Interviewer: What is the target?

Designer: It is the starvation-inducible DNA-binding protein, or possibly one domain of it.

Interviewer: The target sequence is MKYEETKKVLNQLTADLSQASAAIHQIHWYLRGKDFKNYHELMDEYRETVEEQLDEVAERLIIIDGSPVSTLEEFAEKSNIKSVPGKWDKAIDEHLERLVDIFRTLVAEYSKGIEAAQEEGDAVTEDIFIDAKGDLELNVWMMQAELGKAPNNDA

The starting design, a 64-residue minibinder, is GFSEEELEDIERQAKFFALMFMAAEIMLAYIRKHPNSRKAKRYERHIKRLLRRYAEFLEEVEKN

Predicted starting complex, target first:
Amino acid sequence: MKYEETKKVLNQLTADLSQASAAIHQIHWYLRGKDFKNYHELMDEYRETVEEQLDEVAERLIIIDGSPVSTLEEFAEKSNIKSVPGKWDKAIDEHLERLVDIFRTLVAEYSKGIEAAQEEGDAVTEDIFIDAKGDLELNVWMMQAELGKAPNNDA
Amino acid sequence: GFSEEELEDIERQAKFFALMFMAAEIMLAYIRKHPNSRKAKRYERHIKRLLRRYAEFLEEVEKN
Repeated sequence: MKYEETKKVLNQLTADLSQASAAIHQIHWYLRGKDFKNYHELMDEYRETVEEQLDEVAERLIIIDGSPVSTLEEFAEKSNIKSVPGKWDKAIDEHLERLVDIFRTLVAEYSKGIEAAQEEGDAVTEDIFIDAKGDLELNVWMMQAELGKAPNNDA
Repeated sequence: GFSEEELEDIERQAKFFALMFMAAEIMLAYIRKHPNSRKAKRYERHIKRLLRRYAEFLEEVEKN
């Protein structure tokens, strides 16, 4: 059967991206501190990035005869990204650290998807995963800079 | 001149902007290749936000 491992990754990402979107939206609401307006607006950009990736991933799954998870319960159960209640005692840096972890979880799943798509000969899905992974890696670089860190090492 | 605390803050900000401008160069390369895409428009907003922050930083340094 064609693309079975690729479909599994597409559906995992559907759940993960849905949870990531909710987490970013929650951070958007719960931010407090210096430079609030900058970070508040930045969360809108990150959520837009994740929402566009979600659409593309779920629609690609449908195009290759898969069925995306589509309920809040399914997203929460399937995703590697946990839902947590919002709290007012988090510094901006703590919110950014959580978001870096979320983006790195997504990057890891995209990397699995690239390998699966290559092995199964799904060049179109491979291209989707490569483009999305690169975009998230650039965003991780920018968030690490906000935290005073290099992408992979300290200065 | 600058106090030690002021020098440390300037150094921290300089390192931040250096990293952010390197990322901006990648974004500019993407914008040149895909100027009308939704991602290019997001990258343009990131660059404009970065430039605004840099201008604010310079203004703060000059006023002290």

Where is the site?

Designer: It lies mostly on helices, where the target's Leu138, Trp141, Met142 and Ala145 form a nonpolar patch beside acidic residues such as Glu45, Glu52 and Asp135. All structures and outcomes here are predictions from a model, and real binding may differ. Each mutant is compared with the reference, the best design so far.

Interviewer: Take phenylalanine in place of the binder's Leu19, valine in place of Arg42 and tyrosine in place of Arg49. On the target, Leu19 touches Ala145 and Arg49 pairs with Glu45, while Arg42 touches Glu48, hydrogen-bonds to Thr49 and forms salt bridges with Glu52 and Asp135. Does the binder become less sticky?

Designer: Yes, far less in the prediction, with no reliable pose. Losing two positive charges beside acidic residues is a plausible cause, though no substitution is isolated.

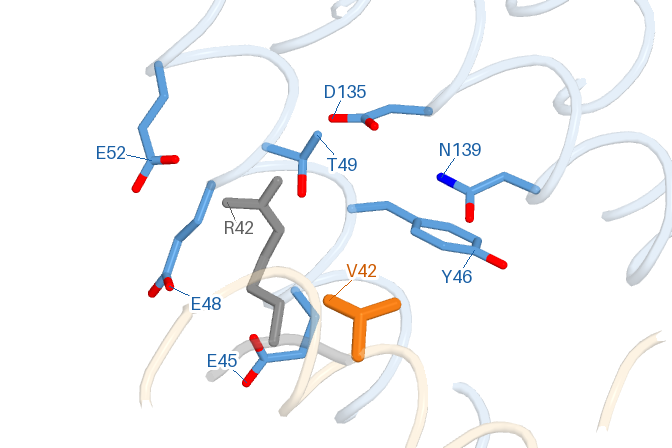
Valine in place of binder Arg42 near target Thr49, Glu52 and Asp135, with the old side chain gray, the new one orange and target residues blue. The close-ups each come from a single predicted structure, whose polar contacts are dashed; the text goes by what most predictions agree on, which may be fewer bonds.

Interviewer: Would isoleucine in place of both Leu19 and Met22, with tyrosine in place of Arg42, be a step backward? Met22 rests against the target's Trp141.

Designer: Yes, predicted binding worsens greatly, and the binder's placement is uncertain. Tyrosine cannot replace arginine's salt bridges, but either isoleucine could also contribute.

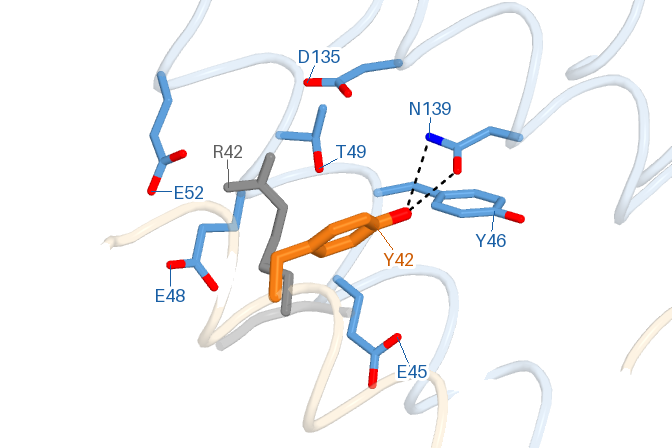
Tyrosine in place of binder Arg42, near target Thr49, Glu52 and Asp135.

Interviewer: Does histidine in place of Arg38, which touches the target's Glu52, together with lysine in place of Arg42, weaken binding?

Designer: Yes, it is expected to, and no dependable pose emerges. Lysine keeps the charge but offers fewer hydrogen bonds, and histidine is mostly neutral, so either may suit this acidic area less well.

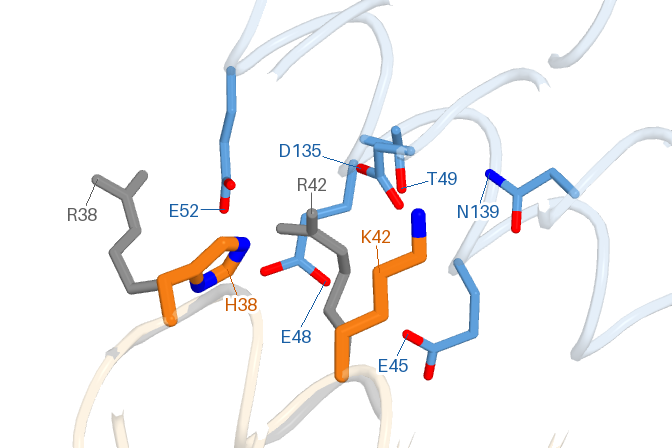
Lysine in place of binder Arg42 and histidine in place of Arg38, laid onto the earlier pose near target Glu52 and Asp135.

Interviewer: Consider methionine in place of Phe16, aspartate in place of Lys39 and lysine in place of Arg49. Phe16 touches the target's Ala145 and Glu146; Lys39 pairs with its Asp131 and touches its Asp135. What happens to affinity?

Designer: Computed affinity drops sharply, and the pose is unresolved. I suspect the new aspartate repels the target's aspartates, though the other substitutions may matter.

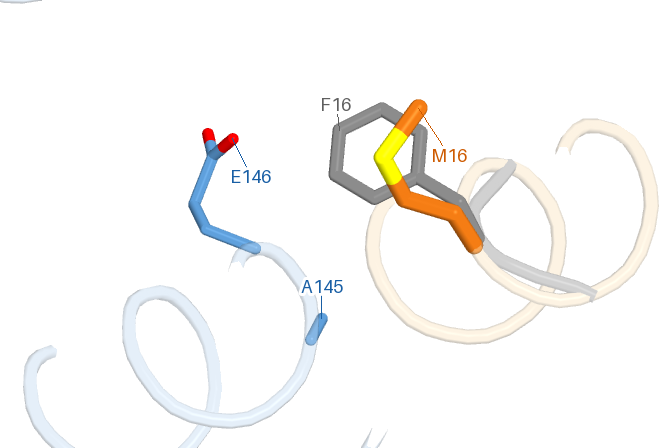
Methionine in place of binder Phe16, laid onto the earlier pose near target Ala145 and Glu146.

Interviewer: Met27 lies against the target's Leu138 and Met142. With tyrosine in its place, and aspartate again in place of Lys39, is binding better or not?

Designer: Not. It is predicted to be far worse, with no trustworthy pose. The recurring charge reversal adds to my suspicion, but tyrosine might also crowd the patch.

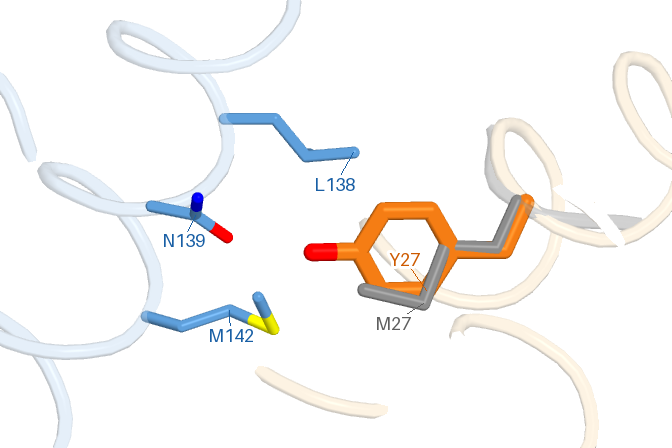
Tyrosine in place of binder Met27, laid onto the earlier pose near target Leu138 and Met142.

Interviewer: With just tryptophan in place of His46, which touches the target's Glu45, does the binder become less sticky?

Designer: Yes, less sticky according to the model. The larger ring may not fit this arrangement, but without a settled pose that is a guess.

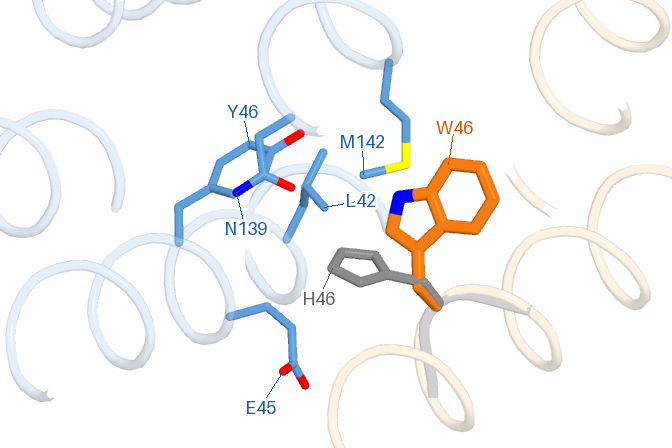
Tryptophan in place of binder His46, laid onto the earlier pose near target Glu45, Tyr46 and Met142.

Interviewer: Now take isoleucine in place of Leu19, glycine in place of Ala23 and valine in place of Ile26. On the target, these touch Ala145, Trp141, and both Leu138 and Trp141, respectively. Is that a step backward?

Designer: No, a large predicted step forward, and this mutant becomes the reference. The pose shifts: Ile19 meets the target's Met142, Ala145 and Glu146, Gly23 just grazes its Leu138 and Met142, and Val26 keeps its Leu138. Smaller residues may let the binder's first helix settle against the patch, though the credit belongs to all three together.

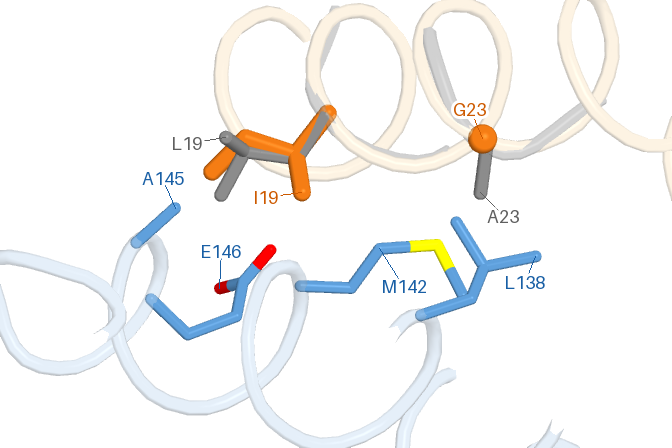
Isoleucine in place of binder Leu19 and glycine in place of Ala23 near target Leu138, Met142, Ala145 and Glu146, with the old binder laid onto the new pose.

Interviewer: His34, in a binder loop, has no lasting contact with the target. Does lysine in its place weaken binding?

Designer: Yes, severely in the prediction. Lysine makes no stable contact either, yet the pose moves, and the binder's Arg12 leaves the target's Lys34. The loop may help position the helices, but the contacts don't explain it.

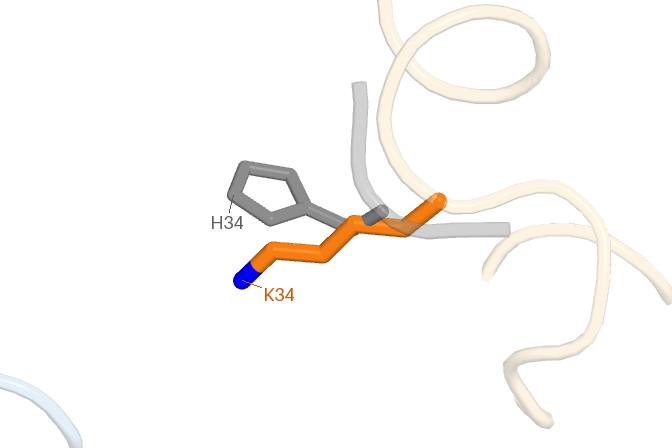
Lysine in place of binder His34, with no target residue close enough to draw.

Interviewer: What does alanine in place of Met22, which leans on the target's Trp141, do to affinity?

Designer: It lowers the expected affinity. Alanine still touches that tryptophan, but presumably covers less of its broad ring.

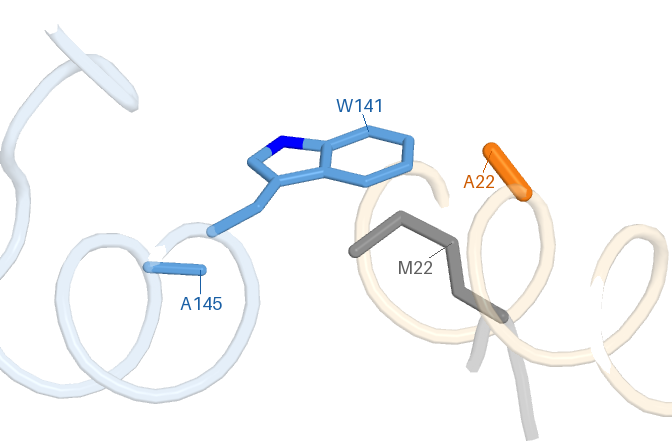
Alanine in place of binder Met22, near target Trp141 and Ala145.

Interviewer: Met20 now touches the target's Leu42 and Met142, and His46 its Glu45. With arginine in place of Met20 and tryptophan in place of His46, is binding better or not?

Designer: Better, the model predicts, so both carry forward. Arg20 forms a salt bridge with the target's Glu146, and Trp46 lies against its Glu45 and Met142, although the binder's Arg49 loses its bridge to that Glu45. Tryptophan alone hurt earlier, so either the shifted pose accommodates it or arginine outweighs its cost.

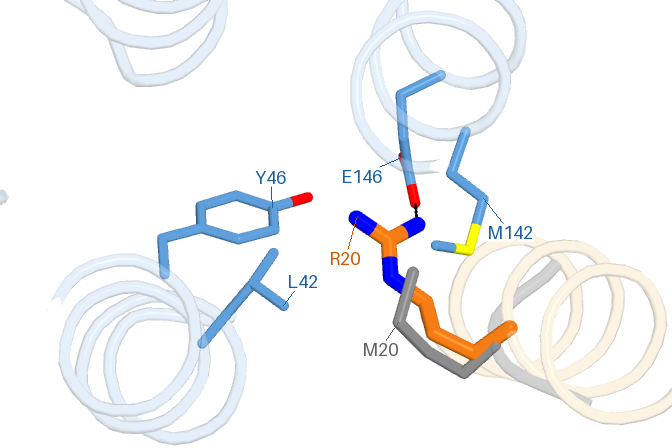
Arginine in place of binder Met20, near target Leu42, Tyr46, Met142 and Glu146.

Interviewer: Phe17 only brushes the target's Asn38, while Arg42 still bonds to its Thr49, Glu52 and Asp135. With tryptophan in place of Phe17 and glutamine in place of Arg42, does the binder become less sticky?

Designer: Yes, much less, as modelled. The pose shifts, and Trp17 still only brushes the target's Asn38. Gln42 hydrogen-bonds to the target's Asp135 and the backbone of its Asp131, but both salt bridges disappear. That loss seems the likelier cause, though tryptophan may contribute.

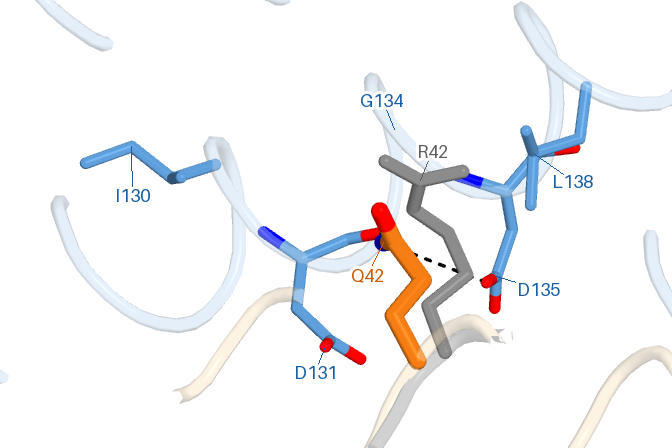
Glutamine in place of binder Arg42 near target Asp131, Gly134 and Asp135, with the old binder laid onto the new pose.

Interviewer: Would lysine in place of Leu51, which makes no regular contact with the target, be a step backward?

Designer: No, a predicted step forward, giving a new reference. Lys51 also stays off the target, while the target's Met142 trades contact with the binder's Trp46 for its Arg20. Extra positive charge may suit an acidic target, but lysine in place of His34 hurt, so charge is no general explanation.

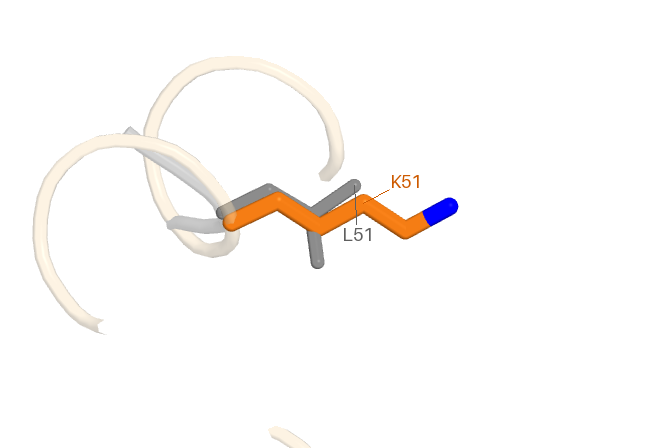
Lysine in place of binder Leu51, with no target residue within drawing range.

Interviewer: Take serine in place of Asp9, isoleucine in place of Lys39 and lysine in place of Arg53. On the target, Asp9 sits near the like-charged Asp35, Lys39 bonds to Asp131, and Arg53 pairs with Glu41 and Glu45. Does this weaken binding?

Designer: No, predicted binding looks about the same, so the reference stays. Ser9 removes the repulsion, Ile39 touches the target's Asp131 without a salt bridge, and Lys53 keeps both bridges. Gains and losses may cancel, or each may be small.

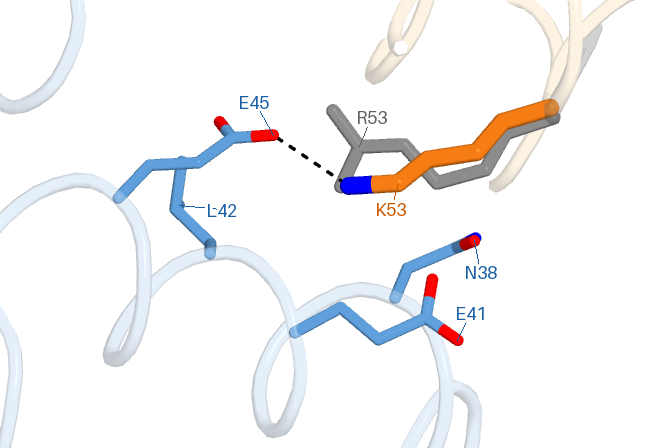
Lysine in place of binder Arg53, near target Glu41 and Glu45.

Interviewer: Glu5 pairs with the target's Lys34. Arg20 pairs with its Glu146, hydrogen-bonds to its Tyr46 and touches its Leu42 and Met142. What do alanine in place of Glu5 and tyrosine in place of Arg20 do to affinity?

Designer: They lower it greatly in the prediction, and the pose changes. Ala5 loses contact, while Tyr20 touches the target's Met142 and hydrogen-bonds to its Glu146. Both salt bridges go, and either may have helped anchor the helix.

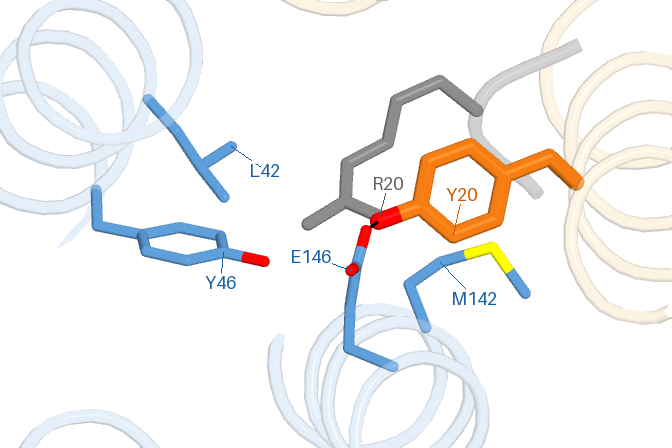
Tyrosine in place of binder Arg20, near target Leu42, Tyr46, Met142 and Glu146.

Interviewer: With only tyrosine in place of Phe17, on the fringe of the target's Asn38, is binding better or not?

Designer: Not better; it is computed to be essentially unchanged, and we keep the reference. Tyrosine hardly reaches that asparagine either, so its hydroxyl probably adds little.

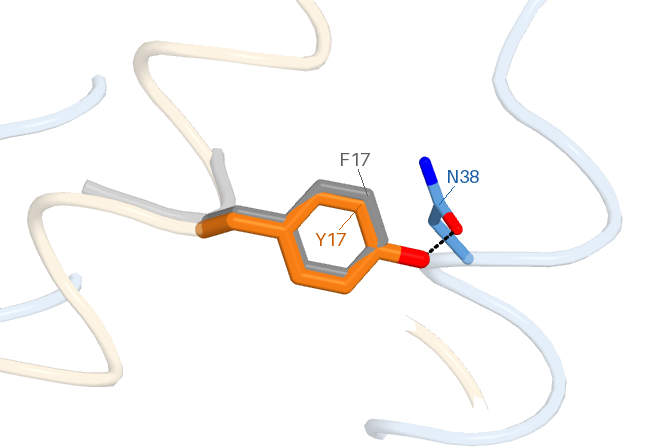
Tyrosine in place of binder Phe17, near target Asn38.

Interviewer: And with alanine in place of Glu62, which has no persistent target contact, does the binder become less sticky?

Designer: No, about equally sticky in the model, and the reference stands. Alanine stays clear too. The binder's Arg45 gains a salt bridge with the target's Glu48, without apparent benefit.

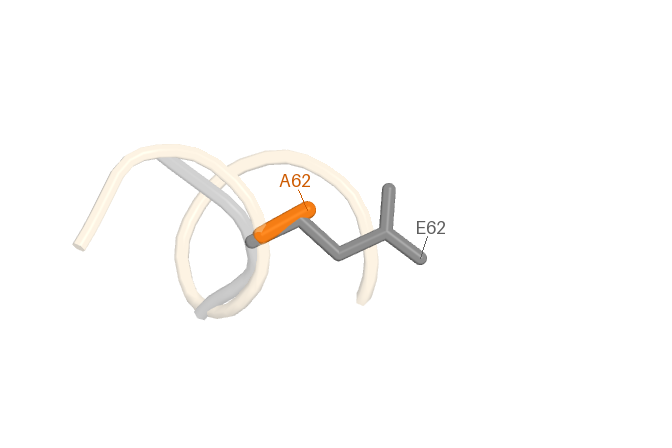
Alanine in place of binder Glu62, with no target residue near enough to show.

Interviewer: Which design is best overall?

Designer: The one carrying Ile19, Arg20, Gly23, Val26, Trp46 and Lys51. It is predicted to bind far better than the starting design, with a confidently modelled interface.

Its sequence is GFSEEELEDIERQAKFFAIRFMGAEVMLAYIRKHPNSRKAKRYERWIKRLKRRYAEFLEEVEKN

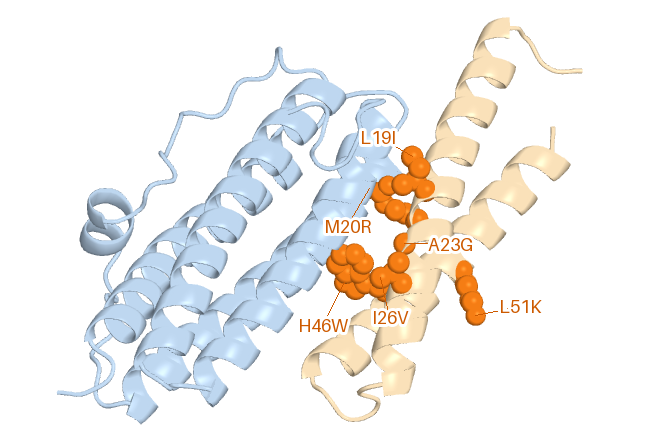
The whole final complex, with the target pale blue, the binder pale orange and side chains that differ from the start as orange spheres.

Interviewer: What does this target want from a binder?

Designer: The predictions favor a close nonpolar fit bordered by positive charge. On the binder's first helix, that means Ile19, Gly23 and Val26 as a set against the target's hydrophobic patch, a long side chain like Met22 on the target's Trp141, and Arg20 reaching the target's Glu146.

On the second helix, they favor basic residues at 38, 42, 49, 52 and 53 facing the target's acidic residues. Arg42 has the strongest case: every mutant replacing it fares worse, although each carries other substitutions. Trp46 is favored only in the later pose, alongside Arg20.

They argue against aspartate at binder position 39, alanine at 22 and lysine at 34. Positions away from the interface deserve care too, since lysine is predicted to hurt at 34 yet help at 51.